Designing a minibinder against a Ruminococcus HTH-like domain

A binder at this site has to cover a stretch of nonpolar helical surface while accommodating the lysines, arginines and glutamines around it. The target is an HTH-like domain-containing protein from Ruminococcus, and the binder is a three-helix protein of 64 residues. Nothing here has been assayed: structures and effects on binding alike are a model's predictions.

Target sequence: MKGAIFMKQIFVLTYNYTNKKLAQMAIACVIRCRSTHGKQLRVRDIIEMNRPGLYQQLSRGDKCRVGRAVSKLYNQGMLPHLTKGKKKGSTNTYFC

Starting binder: SEEEREAARKEAKEILEMAKNSKFGEDEDDTVRDNAIFIIAFKFKEGKLSLDQARLVLDIVEAQ

The binder's second helix lays Ile37, Phe38, Ile39, Ala41 and Phe42 across a patch that includes target Phe6, Ile10, Ile27 and Met78. Its third helix meets target Ile31 and Arg32, while its first helix and the following loop reach target Met7. Each variant is made from the best design so far, called the parent sequence, and compared with it.

Should the binder carry M18N, I39G and A41L, its predicted affinity rises. The first two swaps give up packing around target Phe6 and Met7, but Leu41 reaches beyond target Ile27 to Leu73 and Met78. The new nonpolar contact may outweigh the losses, though no swap is tested alone. This becomes the parent sequence.

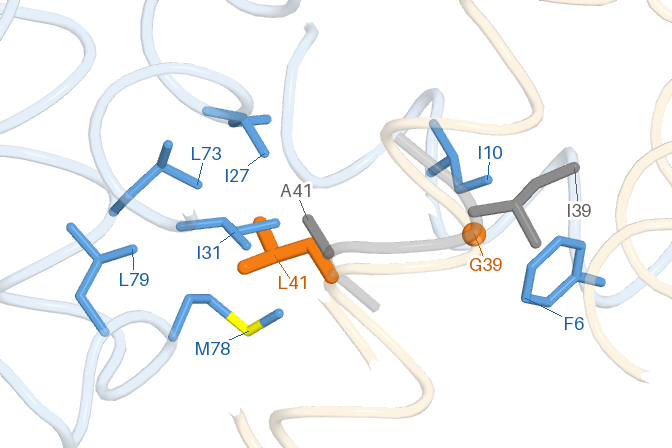
A41L and I39G near target Phe6, Ile27 and Met78, with old side chains gray, new ones orange and target residues blue. The close-ups each come from a single predicted structure, whose polar contacts are dashed; some don't hold up in repeat predictions, and the text doesn't count them.

Carrying F24V, D34S, F42Y and R55A, the binder is expected to attach less firmly. It shifts on the surface: Val24 loses target Met7 and Phe11, Ser34 loses the salt bridge to target Lys21, and Tyr42 retains only target Met78. Ala55 cannot supply arginine's hydrogen bonds to the target backbone at Ile31 and Cys33.

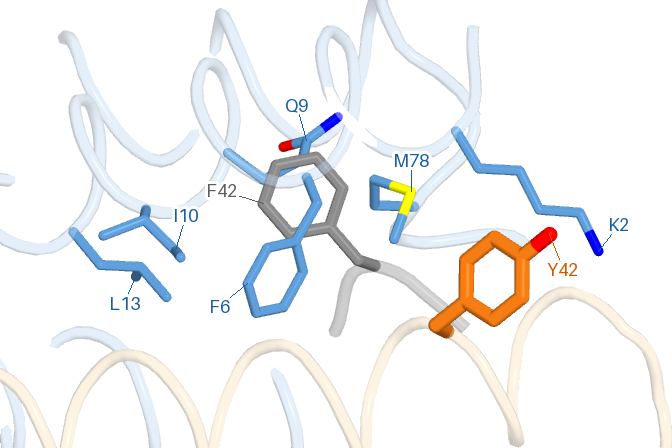
F42Y beside target Phe6, Gln9 and Met78.

For the D34S and L58Q variant, computed affinity declines sharply, and no reliable binding geometry emerges. In the parent sequence, Asp34 pairs with target Lys21 and Leu58 rests against target Ala28, Ile31 and Arg32. A polar glutamine is probably poor cover for that largely nonpolar spot.

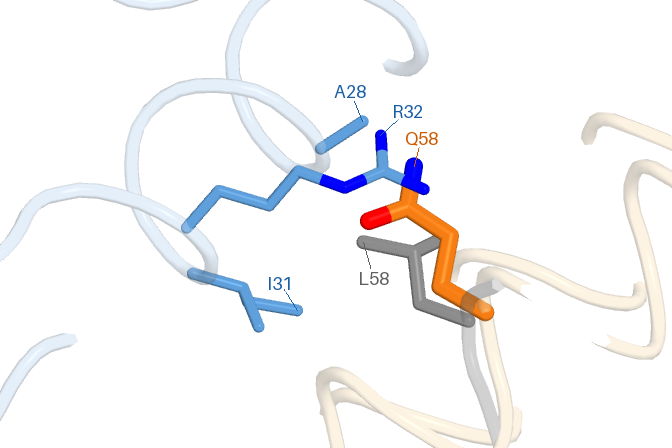
L58Q overlaid on the parent pose, by target Ala28, Ile31 and Arg32.

Once D34N and F42Y are in place, the modelled binder holds the target more tightly. Asn34 drops the salt bridge but stays against target Gln24. Tyr42 keeps most of phenylalanine's packing and adds a hydrogen bond to target Gln9. The same tyrosine appeared in a weaker variant, so any benefit may depend on the other swaps. Both changes enter the parent sequence.

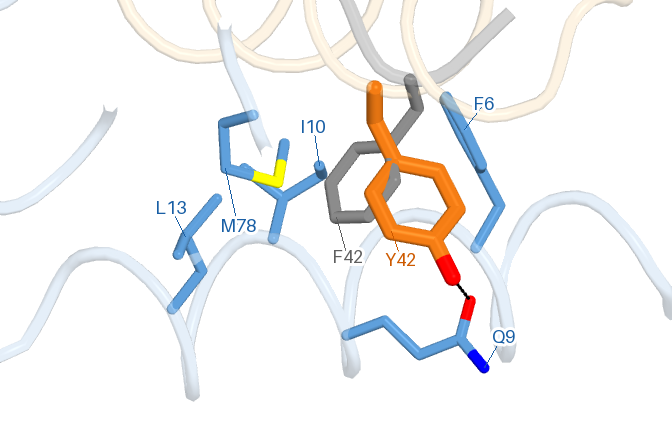
F42Y among target Phe6, Gln9, Ile10 and Met78.

If N34D, F38Y and D59Y are made, binding is predicted to be much poorer, with no dependable placement. Binder Phe38 sits among target Ile10, Thr14, Ala23 and Ile27, where an added hydroxyl may be hard to bury. Tyr59 also lacks the charge that paired with target Arg32.

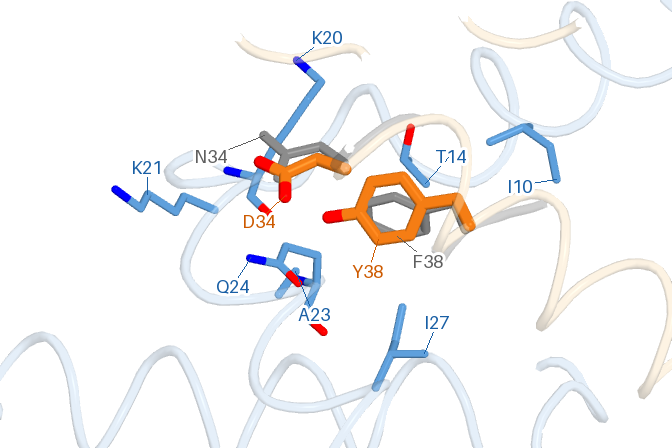
F38Y and N34D overlaid on the parent pose, near target Ile10, Gln24 and Ile27.

Together, N18M, D30E and Y42F seem to diminish predicted affinity greatly, leaving the geometry uncertain. Phe42 lacks the hydroxyl for target Gln9, and Glu30 lengthens the acid that paired with target Lys21. Yet Met18 and Phe42 are both starting residues, and the contacts do not explain so large a fall.

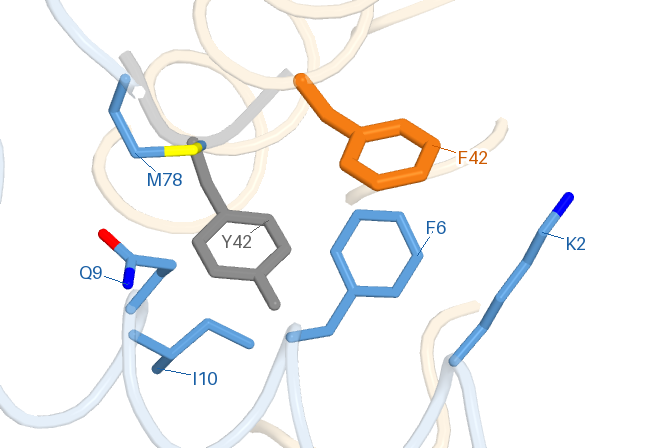
Y42F beside target Phe6, Gln9 and Met78.

Should the binder carry F38W and F44W, its computed affinity falls steeply, and it cannot be placed with confidence. One phenylalanine lay between target Ile10 and Ile27, the other against target Pro80 and His81. Tryptophan may be too bulky for either or both places.

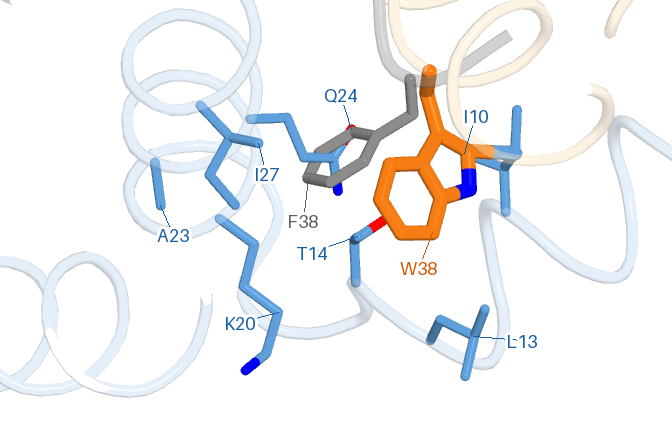
F38W among target Ile10, Thr14, Ala23 and Ile27.

Carrying F44Y and D59E, the binder is predicted to attach less firmly. Tyr44 gains hydrogen bonds to target His81, but Glu59 only grazes target Arg32, losing the salt bridge despite keeping the charge. Binder Leu41 and Leu51 also leave target Ile31. The new hydrogen bonds apparently do not repay these losses.

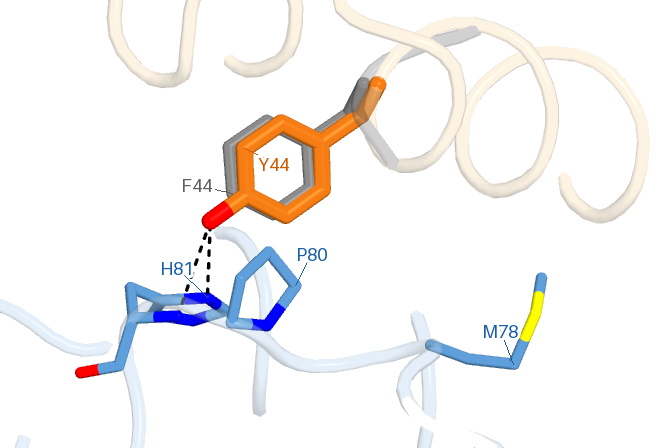
F44Y beside target Met78, Pro80 and His81.

For the G39I and L41A variant, modelled affinity declines sharply. Ile39 regains target Phe6 and Met7, but Ala41 touches only target Ile27, where leucine also reached Ile31, Leu73, Met78 and Leu79. In this background, nothing seems to make up for that lost packing.

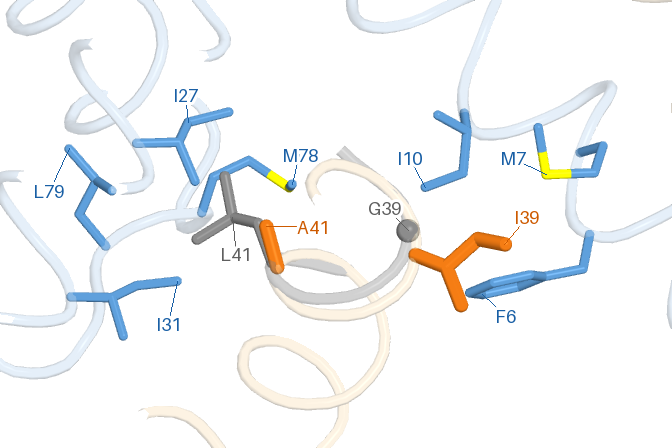
L41A and G39I near target Phe6, Met7, Ile27 and Met78.

Once N34H, I37L, R55D and L58M are introduced, the binder is expected to hold far more loosely, in no settled position. Asp55 cannot donate arginine's hydrogen bonds to the target backbone, even though its charge looks suited to nearby target Arg34. The other swaps reshape side chains facing target Gln24, Ile27 and Ile31, so the cause stays open.

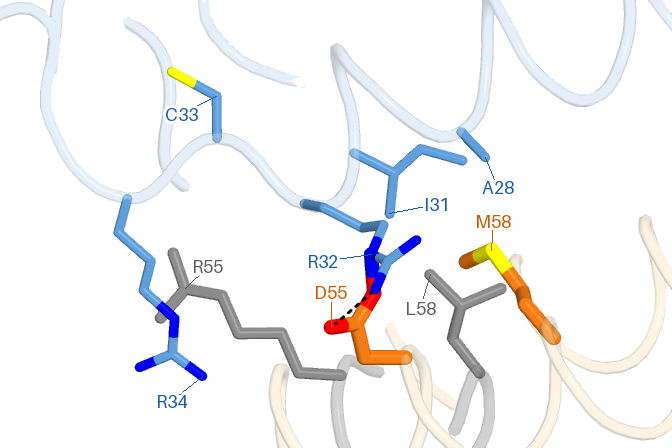
R55D and L58M beside target Ile31, Arg32, Cys33 and Arg34.

If N18E, S22Y, L41A and Y42L are made, computed binding is much poorer, and the placement is unreliable. The first two put a charge and a large ring at positions facing target Met7. The others shrink two side chains that met target Met78, plausibly thinning the nonpolar core.

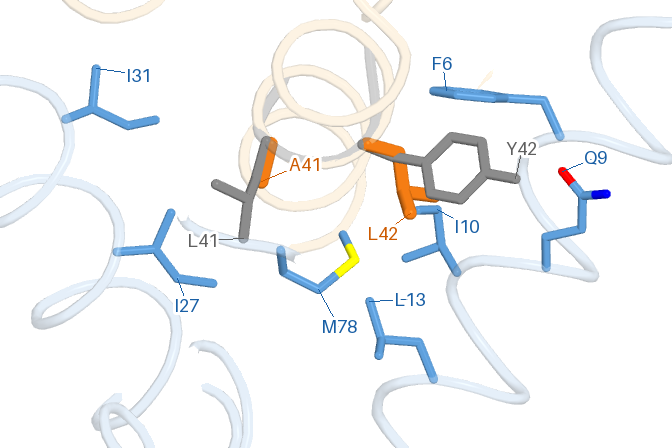
L41A and Y42L overlaid on the parent pose, near target Phe6, Ile27 and Met78.

The combination of S1Q, D30A, N34D and R55E seems to cut predicted affinity severely, with no clear docking. Binder Ser1 had no lasting contact to lose. Ala30, however, cannot pair with target Lys21, and Glu55 puts an acceptor where the target backbone probably needs a donor.

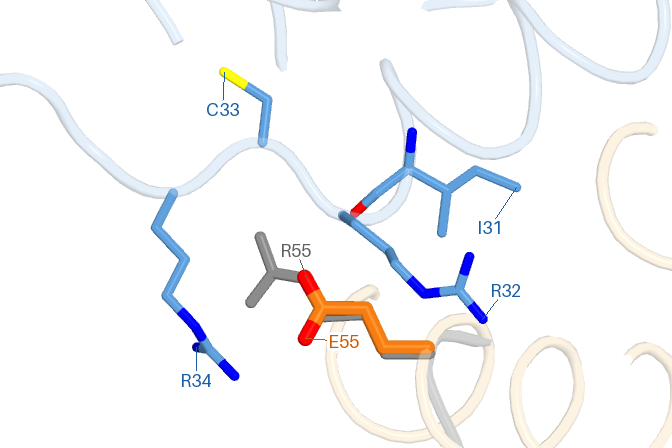
R55E overlaid on the parent pose, by target Ile31, Cys33 and Arg34.

Should the binder carry F24K, F44W and E62R, its expected affinity drops steeply. It docks differently, with Lys24 off target Met7 and Phe11, and Trp44 against target Met7, Gln76 and Met78. Arg62 loses the salt bridge to target Arg32 and bonds to the backbone site that binder Arg55 occupies in the parent sequence.

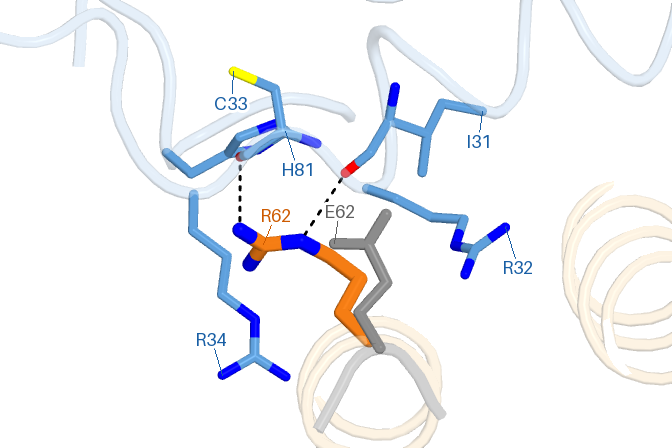
E62R by target Ile31, Arg32 and Cys33, with the old binder overlaid on the new pose.

Carrying K45Y and L58E, the binder is modelled as attaching far less firmly, without a trustworthy pose. Tyr45 replaces a flexible chain lying on target Met78 with a rigid ring. Glu58 might seem a partner for target Arg32, but burying its charge against target Ala28 and Ile31 is probably costly.

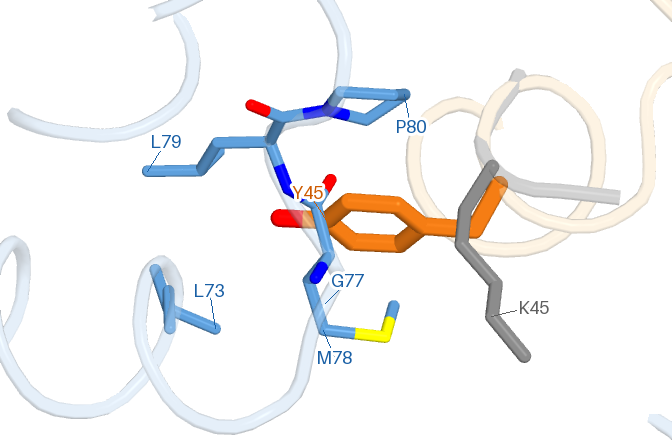
K45Y overlaid on the parent pose, near target Gly77, Met78 and Pro80.

For the F38Y and K45I variant, predicted affinity declines. The binder slides, taking Tyr38 out of phenylalanine's pocket to target Leu13 and Gln24, and Ile45 to target Gln9, Ile10, Leu13 and Leu73. This again suggests that the pocket accepts a hydroxyl poorly, although Ile45 could also drive the move.

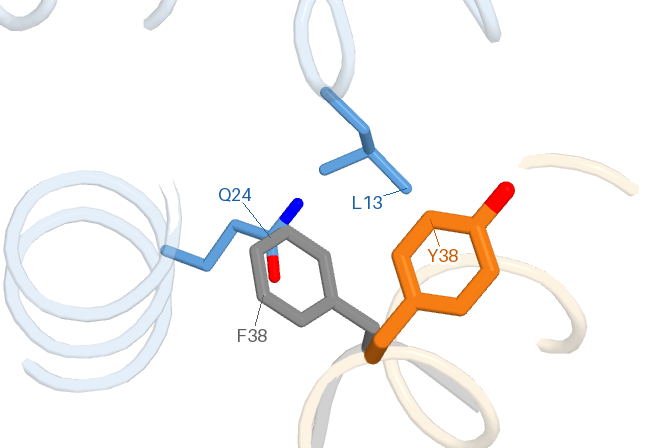
F38Y by target Leu13 and Gln24, with the old binder overlaid on the new pose.

Once G39E and L41V are in place, the binder is computed to hold more loosely. Glu39 finds no lasting partner, and in a shifted pose Val41 meets target Gln24, Ile27 and Ala28, away from Leu73 and Met78. An acid facing target Phe6 and Ile10 may help displace the helix.

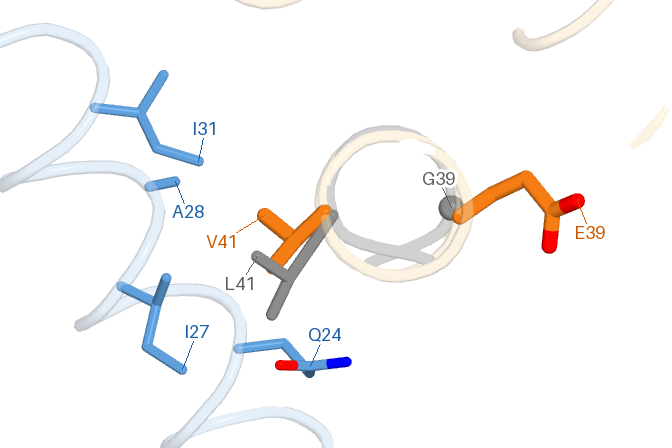
L41V and G39E with target Gln24, Ile27 and Ala28, the old binder overlaid on the new pose.

If N34Q, G39I, L41A and F44M are made, binding is predicted to be better. Gln34 reaches target Lys20 as well as Gln24, and Met44 trades target His81 for Ile31 while keeping Pro80. Binder Lys45 gains a hydrogen bond to the backbone of target Gln76, although the links to target Lys21 and Gln9 disappear. G39I and L41A alone fared much worse, so N34Q, F44M or both make the difference. Perhaps flexible methionine covers the part of target Ile31 that leucine vacates. All four swaps are kept.

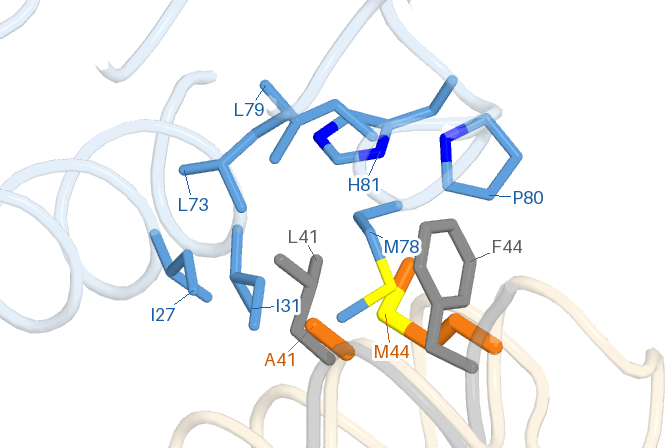
L41A and F44M near target Ile27, Ile31, Pro80 and His81.

Together, A41V, R55F and L58Q seem to diminish computed affinity greatly, and no convincing pose remains. Val41 adds a branch beside target Ile27, Phe55 cannot make arginine's hydrogen bonds, and Gln58 again brings a polar group to target Ile31. The parent sequence stands.

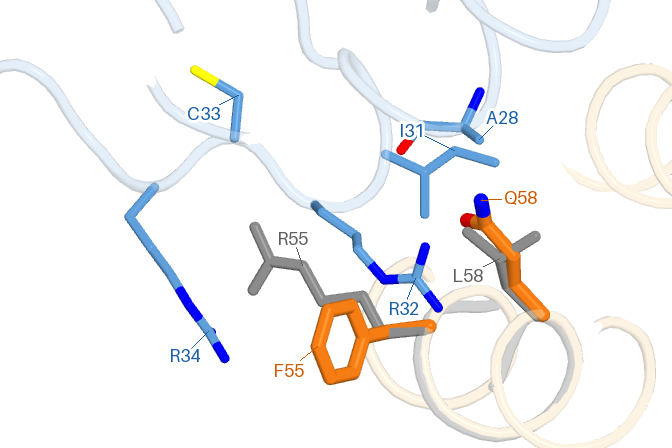
R55F and L58Q overlaid on the parent pose, by target Ala28, Ile31 and Cys33.

The best design differs from the start by M18N, D34Q, F42Y and F44M. It is predicted to bind far better, with a confidently modelled interface.

Final binder: SEEEREAARKEAKEILENAKNSKFGEDEDDTVRQNAIFIIAYKMKEGKLSLDQARLVLDIVEAQ

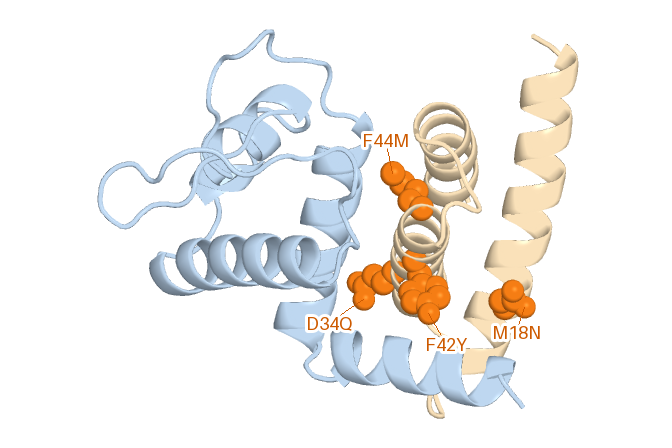
The final complex, with the target pale blue, the binder pale orange and side chains that differ from the start as orange spheres.

Since every variant combines swaps, preferences at single positions are inferences. On the binder's second helix, the predictions favor a nonpolar face, with Phe38 between target Ile10 and Ile27, Ile37 beside it, and an aromatic ring at position 42 over target Phe6 and Met78. A neutral amide at position 34 suits target Gln24. Positions 39, 41 and 44 are best chosen together: Gly39 and Leu41 go with Phe44, whereas Ile39 and Ala41 do best alongside Met44 and Gln34.

On the third helix, the predictions favor Arg55 as a donor to the target backbone, Leu58 against target Ile31, and Asp59 and Glu62 facing target Arg32. They disfavor variants that enlarge binder Phe38 or give it a hydroxyl, replace the loop's Phe24, remove Arg55, or put polar side chains at positions 39 and 58, even where a nearby positive charge on the target seems to invite an acid.